# Fitting a nanobody to acylphosphatase

The nanobody covered a largely nonpolar patch of helices and loops on an acylphosphatase from the Parcubacteria group. All structures and binding outcomes here were predicted in silico, not measured.

Target sequence: MRASILISGKVQGVFFRVSGLSLAQRFGLKCITKNKSDGTVQFIVGGEGINIEKFISWCNGGPPLAKVINVEVTWLNSLPKTDRSQAEK

Starting nanobody, numbered sequentially along the chain: EVQLVESGGGVVQPGGSLRLSCAASGSISNAFITAWYRQAPGKQRELVALIPANGETYSADSVKGRFTISRVNAKDTVYLQMNSLRPEDTALYYCYMLMFRPGQVRNYWGQGTLVTVSS

Here is the predicted structure of the unmutated complex.
Amino acid sequence: MRASILISGKVQGVFFRVSGLSLAQRFGLKCITKNKSDGTVQFIVGGEGINIEKFISWCNGGPPLAKVINVEVTWLNSLPKTDRSQAEK
Amino acid sequence: EVQLVESGGGVVQPGGSLRLSCAASGSISNAFITAWYRQAPGKQRELVALIPANGETYSADSVKGRFTISRVNAKDTVYLQMNSLRPEDTALYYCYMLMFRPGQVRNYWGQGTLVTVSS
């Protein structure tokens, strides 16, 4: 599974990206990240869905000194509409 | 539950050196971020140095080239070597760890050790 995670708030300059990369590695997730010009932090993660959910949960708080206002998650999976349940995973 | 205890703070003259230690009461092998933060009187807390599990260190610009973070998992201890100390380095220094625990990620803070650099 893959997800794009967009984090808003006081989130740049607090080592959000370094912390997220280390966490993703611990969860066995592939991860890329960037600071965006609008002040947000983006992660794109791929791997086991349960571990992506744990990663997203951490993003709601972030590292120390971060002030997370919003976490927007976009799932990049192309699962068929007719079979979209958590039981598939 | 893991407890973090800092030591090694004290009073030192400008240009001097100190080595801070952070001893954990349990294994730090599950810590995927370990770091030192500091807070000077009347100022906001700031990151000093950070070492992820992969060992690649990061430092604040204000201490780059002067401070070195390290960790020794076999001793469950994190260190901060502080060289070329300046009066503006005067602060309470906190050890921080971000650890994976079953089902969750946990933040651990020490109580801090005071460093005073007096001219």

At the start, the binder's CDR1 loop lay against target S19, S22, L23 and R26, and CDR2 against target F15 and V18. CDR3 covered target R26, F27, W58 and P64, while framework residues met target F15, P64 and L65.

## Mutant 1

With F to L at position 32, L to I at position 98 and F to Y at position 100, predicted binding decreased. In CDR1, L32 kept the old contacts, but N30 lost its hydrogen bond to target R26. In CDR3, I98 only grazed target W58, and Y100 traded packing against target R26 for a hydrogen bond to target K54.

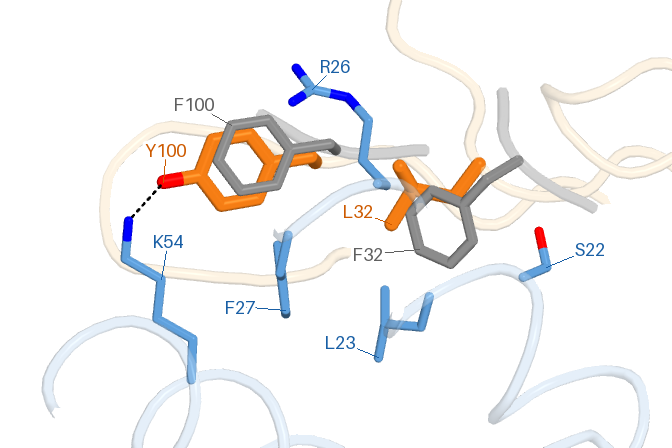
F to L at position 32 and F to Y at position 100 (old gray, new orange), beside target S22, L23, R26, F27 and K54 (blue). Each close-up shows one of several predicted models, with close polar atoms joined by dashes; only those that persist from model to model count as bonds in the text.

## Mutant 2

After F to K at position 32, L to H at position 50 and V to E at position 105, modelled binding was far worse than the starting design's. No reliable placement emerged. Charges replaced side chains lying against target L23 and W58, a probable mismatch.

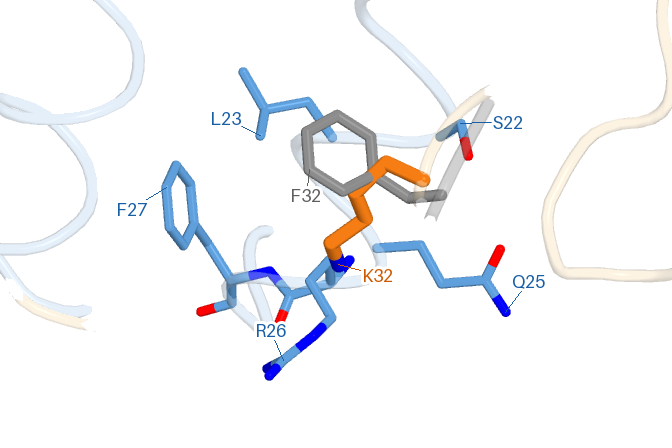
F to K at position 32, overlaid on the earlier pose near target S22, L23 and R26.

## Mutant 3

Together, I to V at position 33, N to S at position 54 and F to Y at position 100 were predicted to make the nanobody bind better. Y100 bonded to target K54, this time staying against both R26 and F27. The smaller V33 touched target S19 but left S22, and binder P52 gained contact with target V18. All three mutations were carried forward.

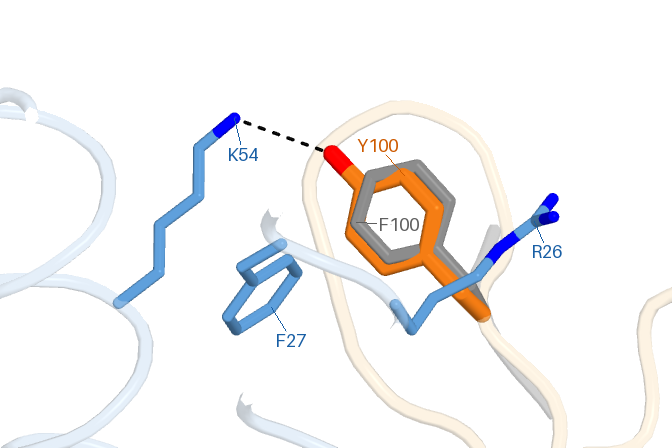
F to Y at position 100, beside target R26, F27 and K54.

## Mutant 4

With Y to K at position 96, the complex was expected to be far less stable, and it could not be modelled confidently. The CDR3 tyrosine had rested on target P64. Aromatic rings stack well against proline, which a flexible, charged lysine presumably could not imitate.

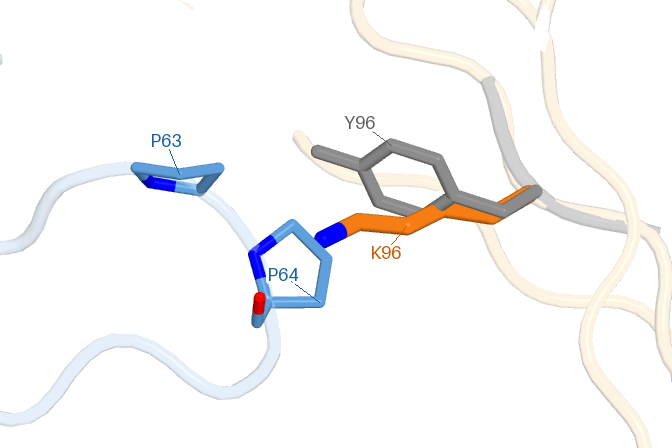
Y to K at position 96, overlaid on the earlier pose near target P63 and P64.

## Mutant 5

After N to W at position 30, predicted binding was comparable to that of the best design so far. N30 had only brushed target R26, whereas W30 formed a backbone hydrogen bond with it. Binder V105, however, lost target W58. The mutation was not kept.

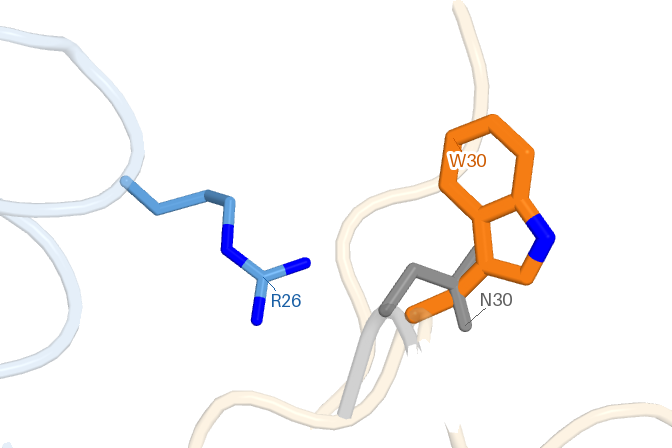
N to W at position 30, beside target R26.

## Mutant 6

Combining V to L at position 33, P to L at position 52 and V to M at position 105 lowered predicted binding. L33 stayed on target S19, L52 added target S22 and M105 added target F27. Binder F32 stopped packing against that serine, so the larger side chains may have crowded it.

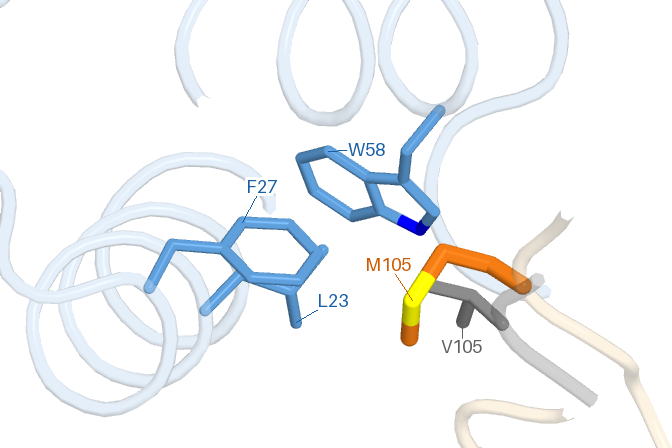
V to M at position 105, beside target L23, F27 and W58.

## Mutant 7

After V to S at position 33, computed binding fell far below that of the best design so far, with no dependable arrangement. Valine had leaned on target S19, and a small polar serine may have left that space poorly filled.

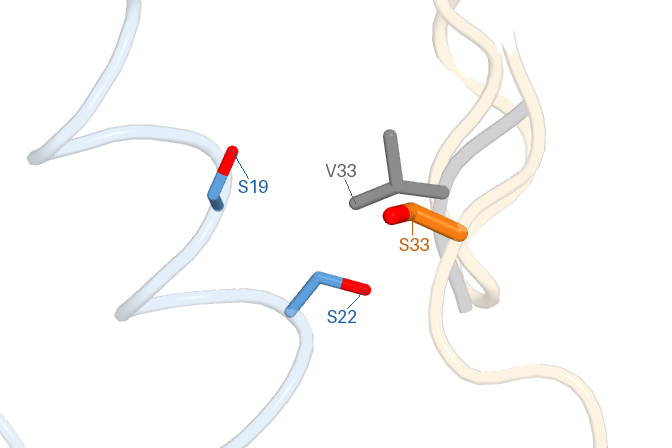
V to S at position 33, beside target S19 and S22.

## Mutant 8

Changing F to Y at position 32 was predicted to make the nanobody bind far worse. The ring's packing shifted from target S22 and L23 to L23 and R26. Binder S29 and A31 gained backbone bonds to target R26, while binder V105 lost target W58. These contacts hardly explained so large a loss; perhaps the hydroxyl was costly to bury.

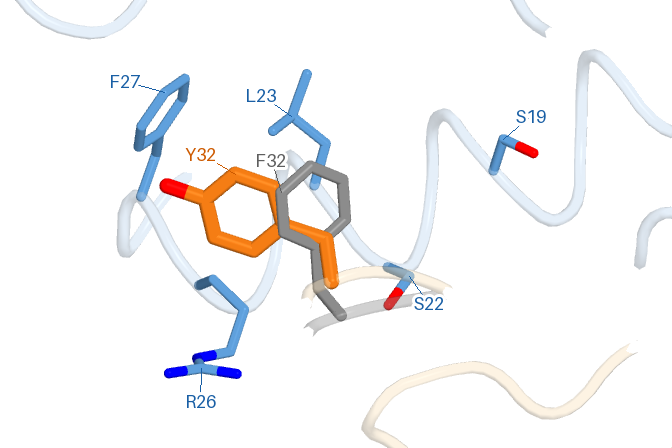
F to Y at position 32, beside target S22, L23 and R26.

## Mutant 9

With F to I at position 32, S to R at position 54 and Y to N at position 96, the modelled complex was much less stable. R54 in CDR2 reached target Q25, but I32 lacked the backbone bond to target S22, and N96 scarcely met target P64. Binder P52 and Y58 also left target V18, and Y100 lost its bond to target K54.

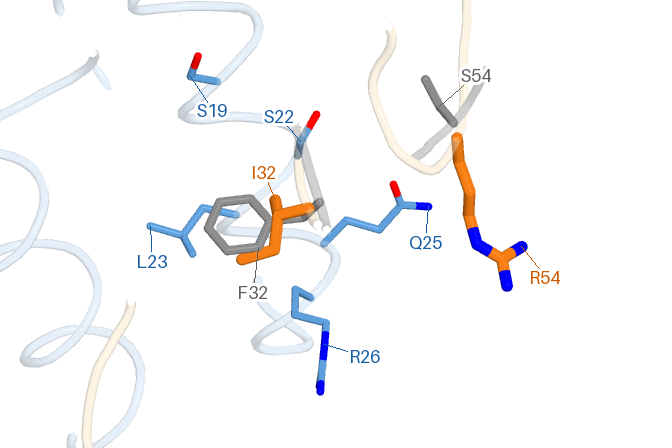
F to I at position 32 and S to R at position 54, beside target S22, L23, Q25 and R26.

## Mutant 10

Given T to M at position 34, A to S at position 53 and Y to L at position 100, binding was expected to be poorer. Neither residue at 34 made lasting contact. Binder positions 53 and 32 lost their backbone bonds to target S22. L100, lacking a ring and hydroxyl, kept target F27 but lost R26 and K54.

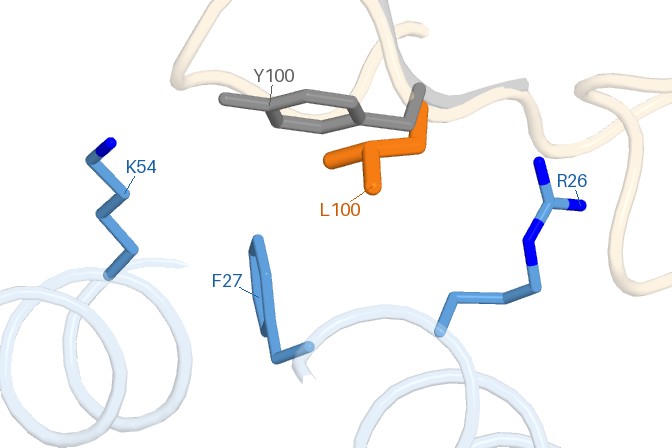
Y to L at position 100, beside target R26, F27 and K54.

## Mutant 11

For F to K at position 32, P to T at position 52 and A to S at position 53, the predicted change in binding was a large decrease. No convincing complex emerged. More polar side chains probably suited target L23 and V18 poorly.

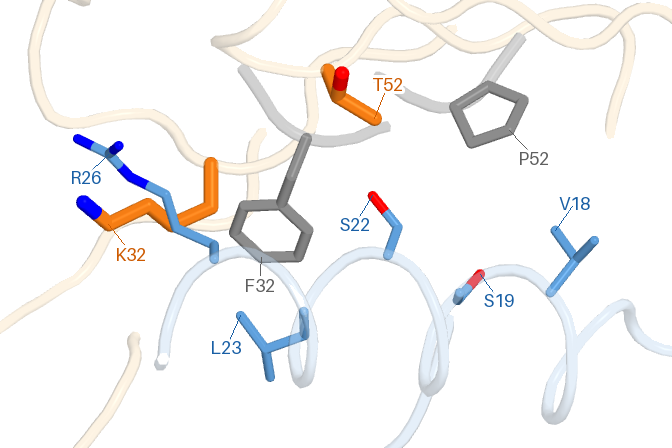
F to K at position 32 and P to T at position 52, beside target V18, S22 and L23.

## Mutant 12

After F to L at position 32 alone, predicted binding surpassed that of the best design so far, and the mutation was kept. Leucine preserved the backbone bond to target S22 and lay against L23 and R26, perhaps fitting that helix more easily than a ring. The gain came although binder L98 loosened from target W58 and Y100 lost its bond to target K54. This mutation had also been in mutant 1, showing that a group's outcome need not describe each member.

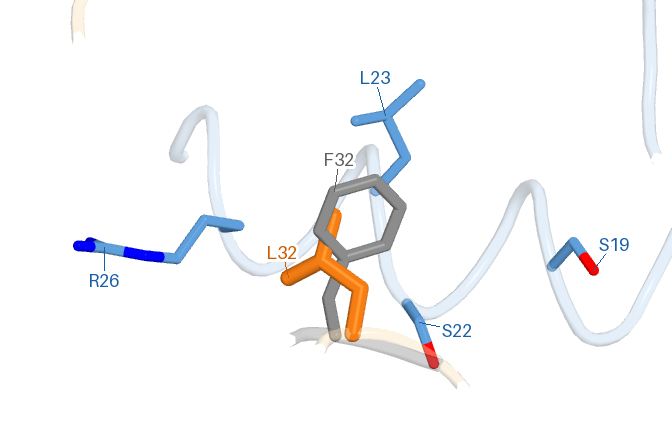
F to L at position 32, beside target S22, L23 and R26.

## Mutant 13

Together, Y to F at position 96, L to F at position 98 and Y to F at position 100 were predicted to make the nanobody bind better. F96 stayed on target P64, F98 spanned target L23 and W58, and F100 added target L23. Binder N30 bonded to target R26 again, and L50 met target V18. Fuller nonpolar packing plausibly outweighed losing L32's bond to target S22 and the contacts of V33 and V105 with target S19 and W58. All three mutations were retained.

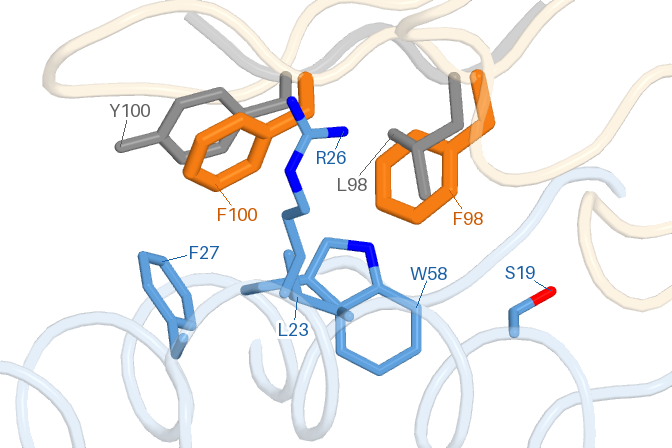
L to F at position 98 and Y to F at position 100, beside target L23, R26, F27 and W58.

## Mutant 14

With F to Y at position 98, the complex was computed to be far less stable. Y98 kept target W58, reached P63 and bonded to the backbone of target G62, but both it and binder F100 left target L23. Apparently neither the new bond nor binder V105 meeting that leucine repaid the loss.

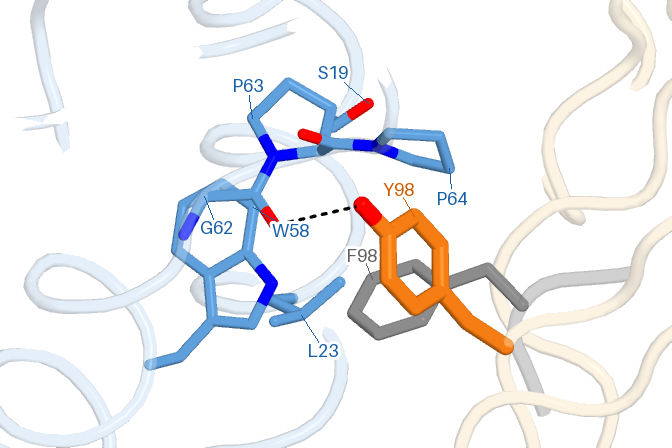
F to Y at position 98, beside target L23, W58, G62 and P63.

## Mutant 15

Given N to Q at position 30, F to I at position 98 and F to M at position 100, binding was expected to be much poorer. The nanobody's placement was uncertain, possibly because both rings covering target L23 were gone.

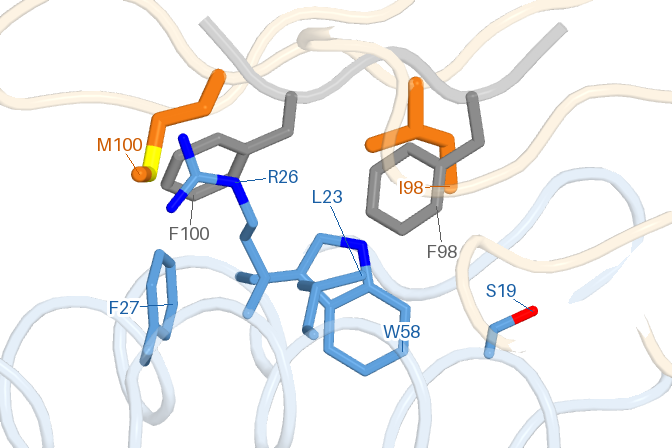
F to I at position 98 and F to M at position 100, beside target L23, F27 and W58.

## Mutant 16

With Y to D at position 58, F to V at position 98 and F to Y at position 100, predicted binding decreased sharply. No trustworthy structure resulted. Aspartate probably suited target F15 and V18 poorly, and valine may have been too short to span target L23 and W58.

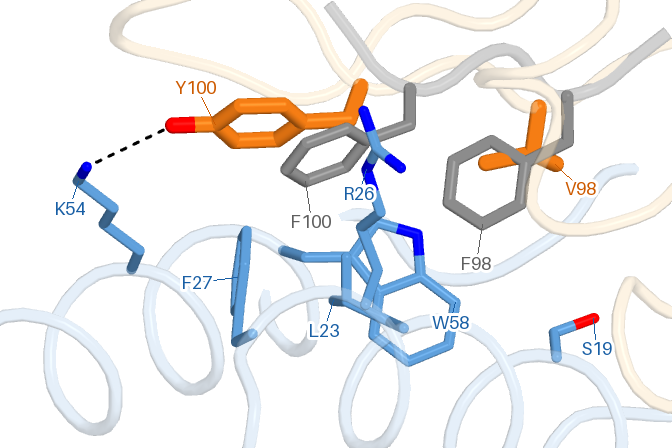
F to V at position 98 and F to Y at position 100, beside target L23, F27 and W58.

## Mutant 17

After N to R at position 30, L to K at position 32 and L to P at position 50, modelled binding was far worse than that of the best design so far. Contacts could not be assigned reliably. Target R26 may have repelled the new positive charges, and proline may have distorted CDR2.

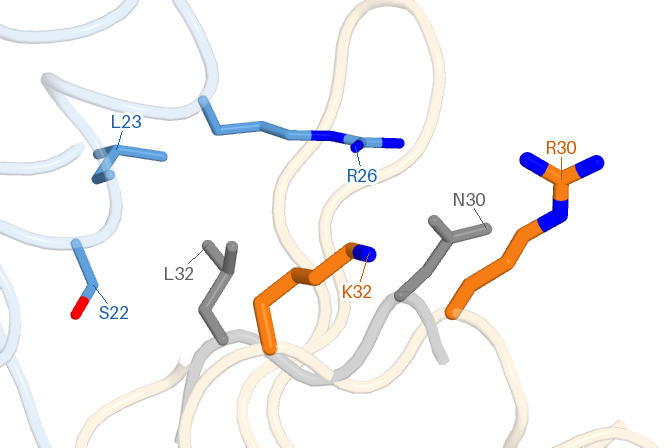
N to R at position 30 and L to K at position 32, beside target S22, L23 and R26.

## Mutant 18

Together, Y to V at position 58, F to W at position 96 and F to V at position 100 were predicted to make the nanobody bind far worse. W96 kept target P64 and binder F98 gained target S19, but the short valines covered less: V58 lost target V18, and V100 lost target L23 and F27. Binder N30's bond to target R26 also disappeared.

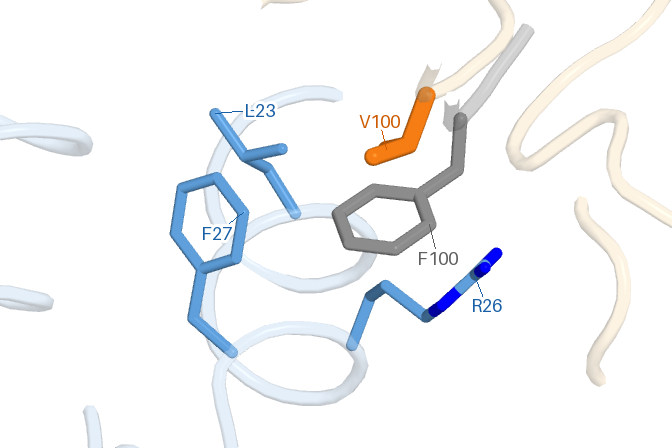
F to V at position 100, beside target L23, R26 and F27.

## The final design

Mutant 13 was the best overall, with a confidently modelled interface and far better predicted binding than the start. Its new residues were L32, V33, S54, F96 and F98; position 100 had returned to F.

Final sequence: EVQLVESGGGVVQPGGSLRLSCAASGSISNALVTAWYRQAPGKQRELVALIPASGETYSADSVKGRFTISRVNAKDTVYLQMNSLRPEDTALYYCFMFMFRPGQVRNYWGQGTLVTVSS

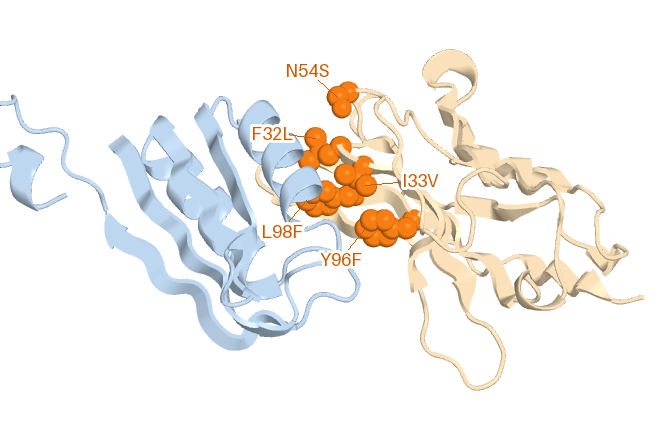
The final complex, with the target pale blue, the binder pale orange and side chains that differ from the start as orange spheres.

## What this target wanted

The predictions favored aromatic CDR3 side chains: F96 on target P64, F98 across target L23 and W58, and F100 over target L23, R26 and F27. In CDR1 they favored leucine at 32 and valine at 33, while position 30 tolerated tryptophan. Nonpolar and aromatic binder residues completed the interface, with L47, L50, P52 and Y58 covering the target's F15 and V18 patch, and Y37 and W109 meeting target P64.

The predictions disfavored lysine at 96, serine at 33 and tyrosine at 32 or 98, each tested alone. Combined mutations also argued against charges at 32 or 58 and nonaromatic replacements at 98 or 100. Overall, they favored close nonpolar fit, especially around target L23, over extra hydrogen bonds.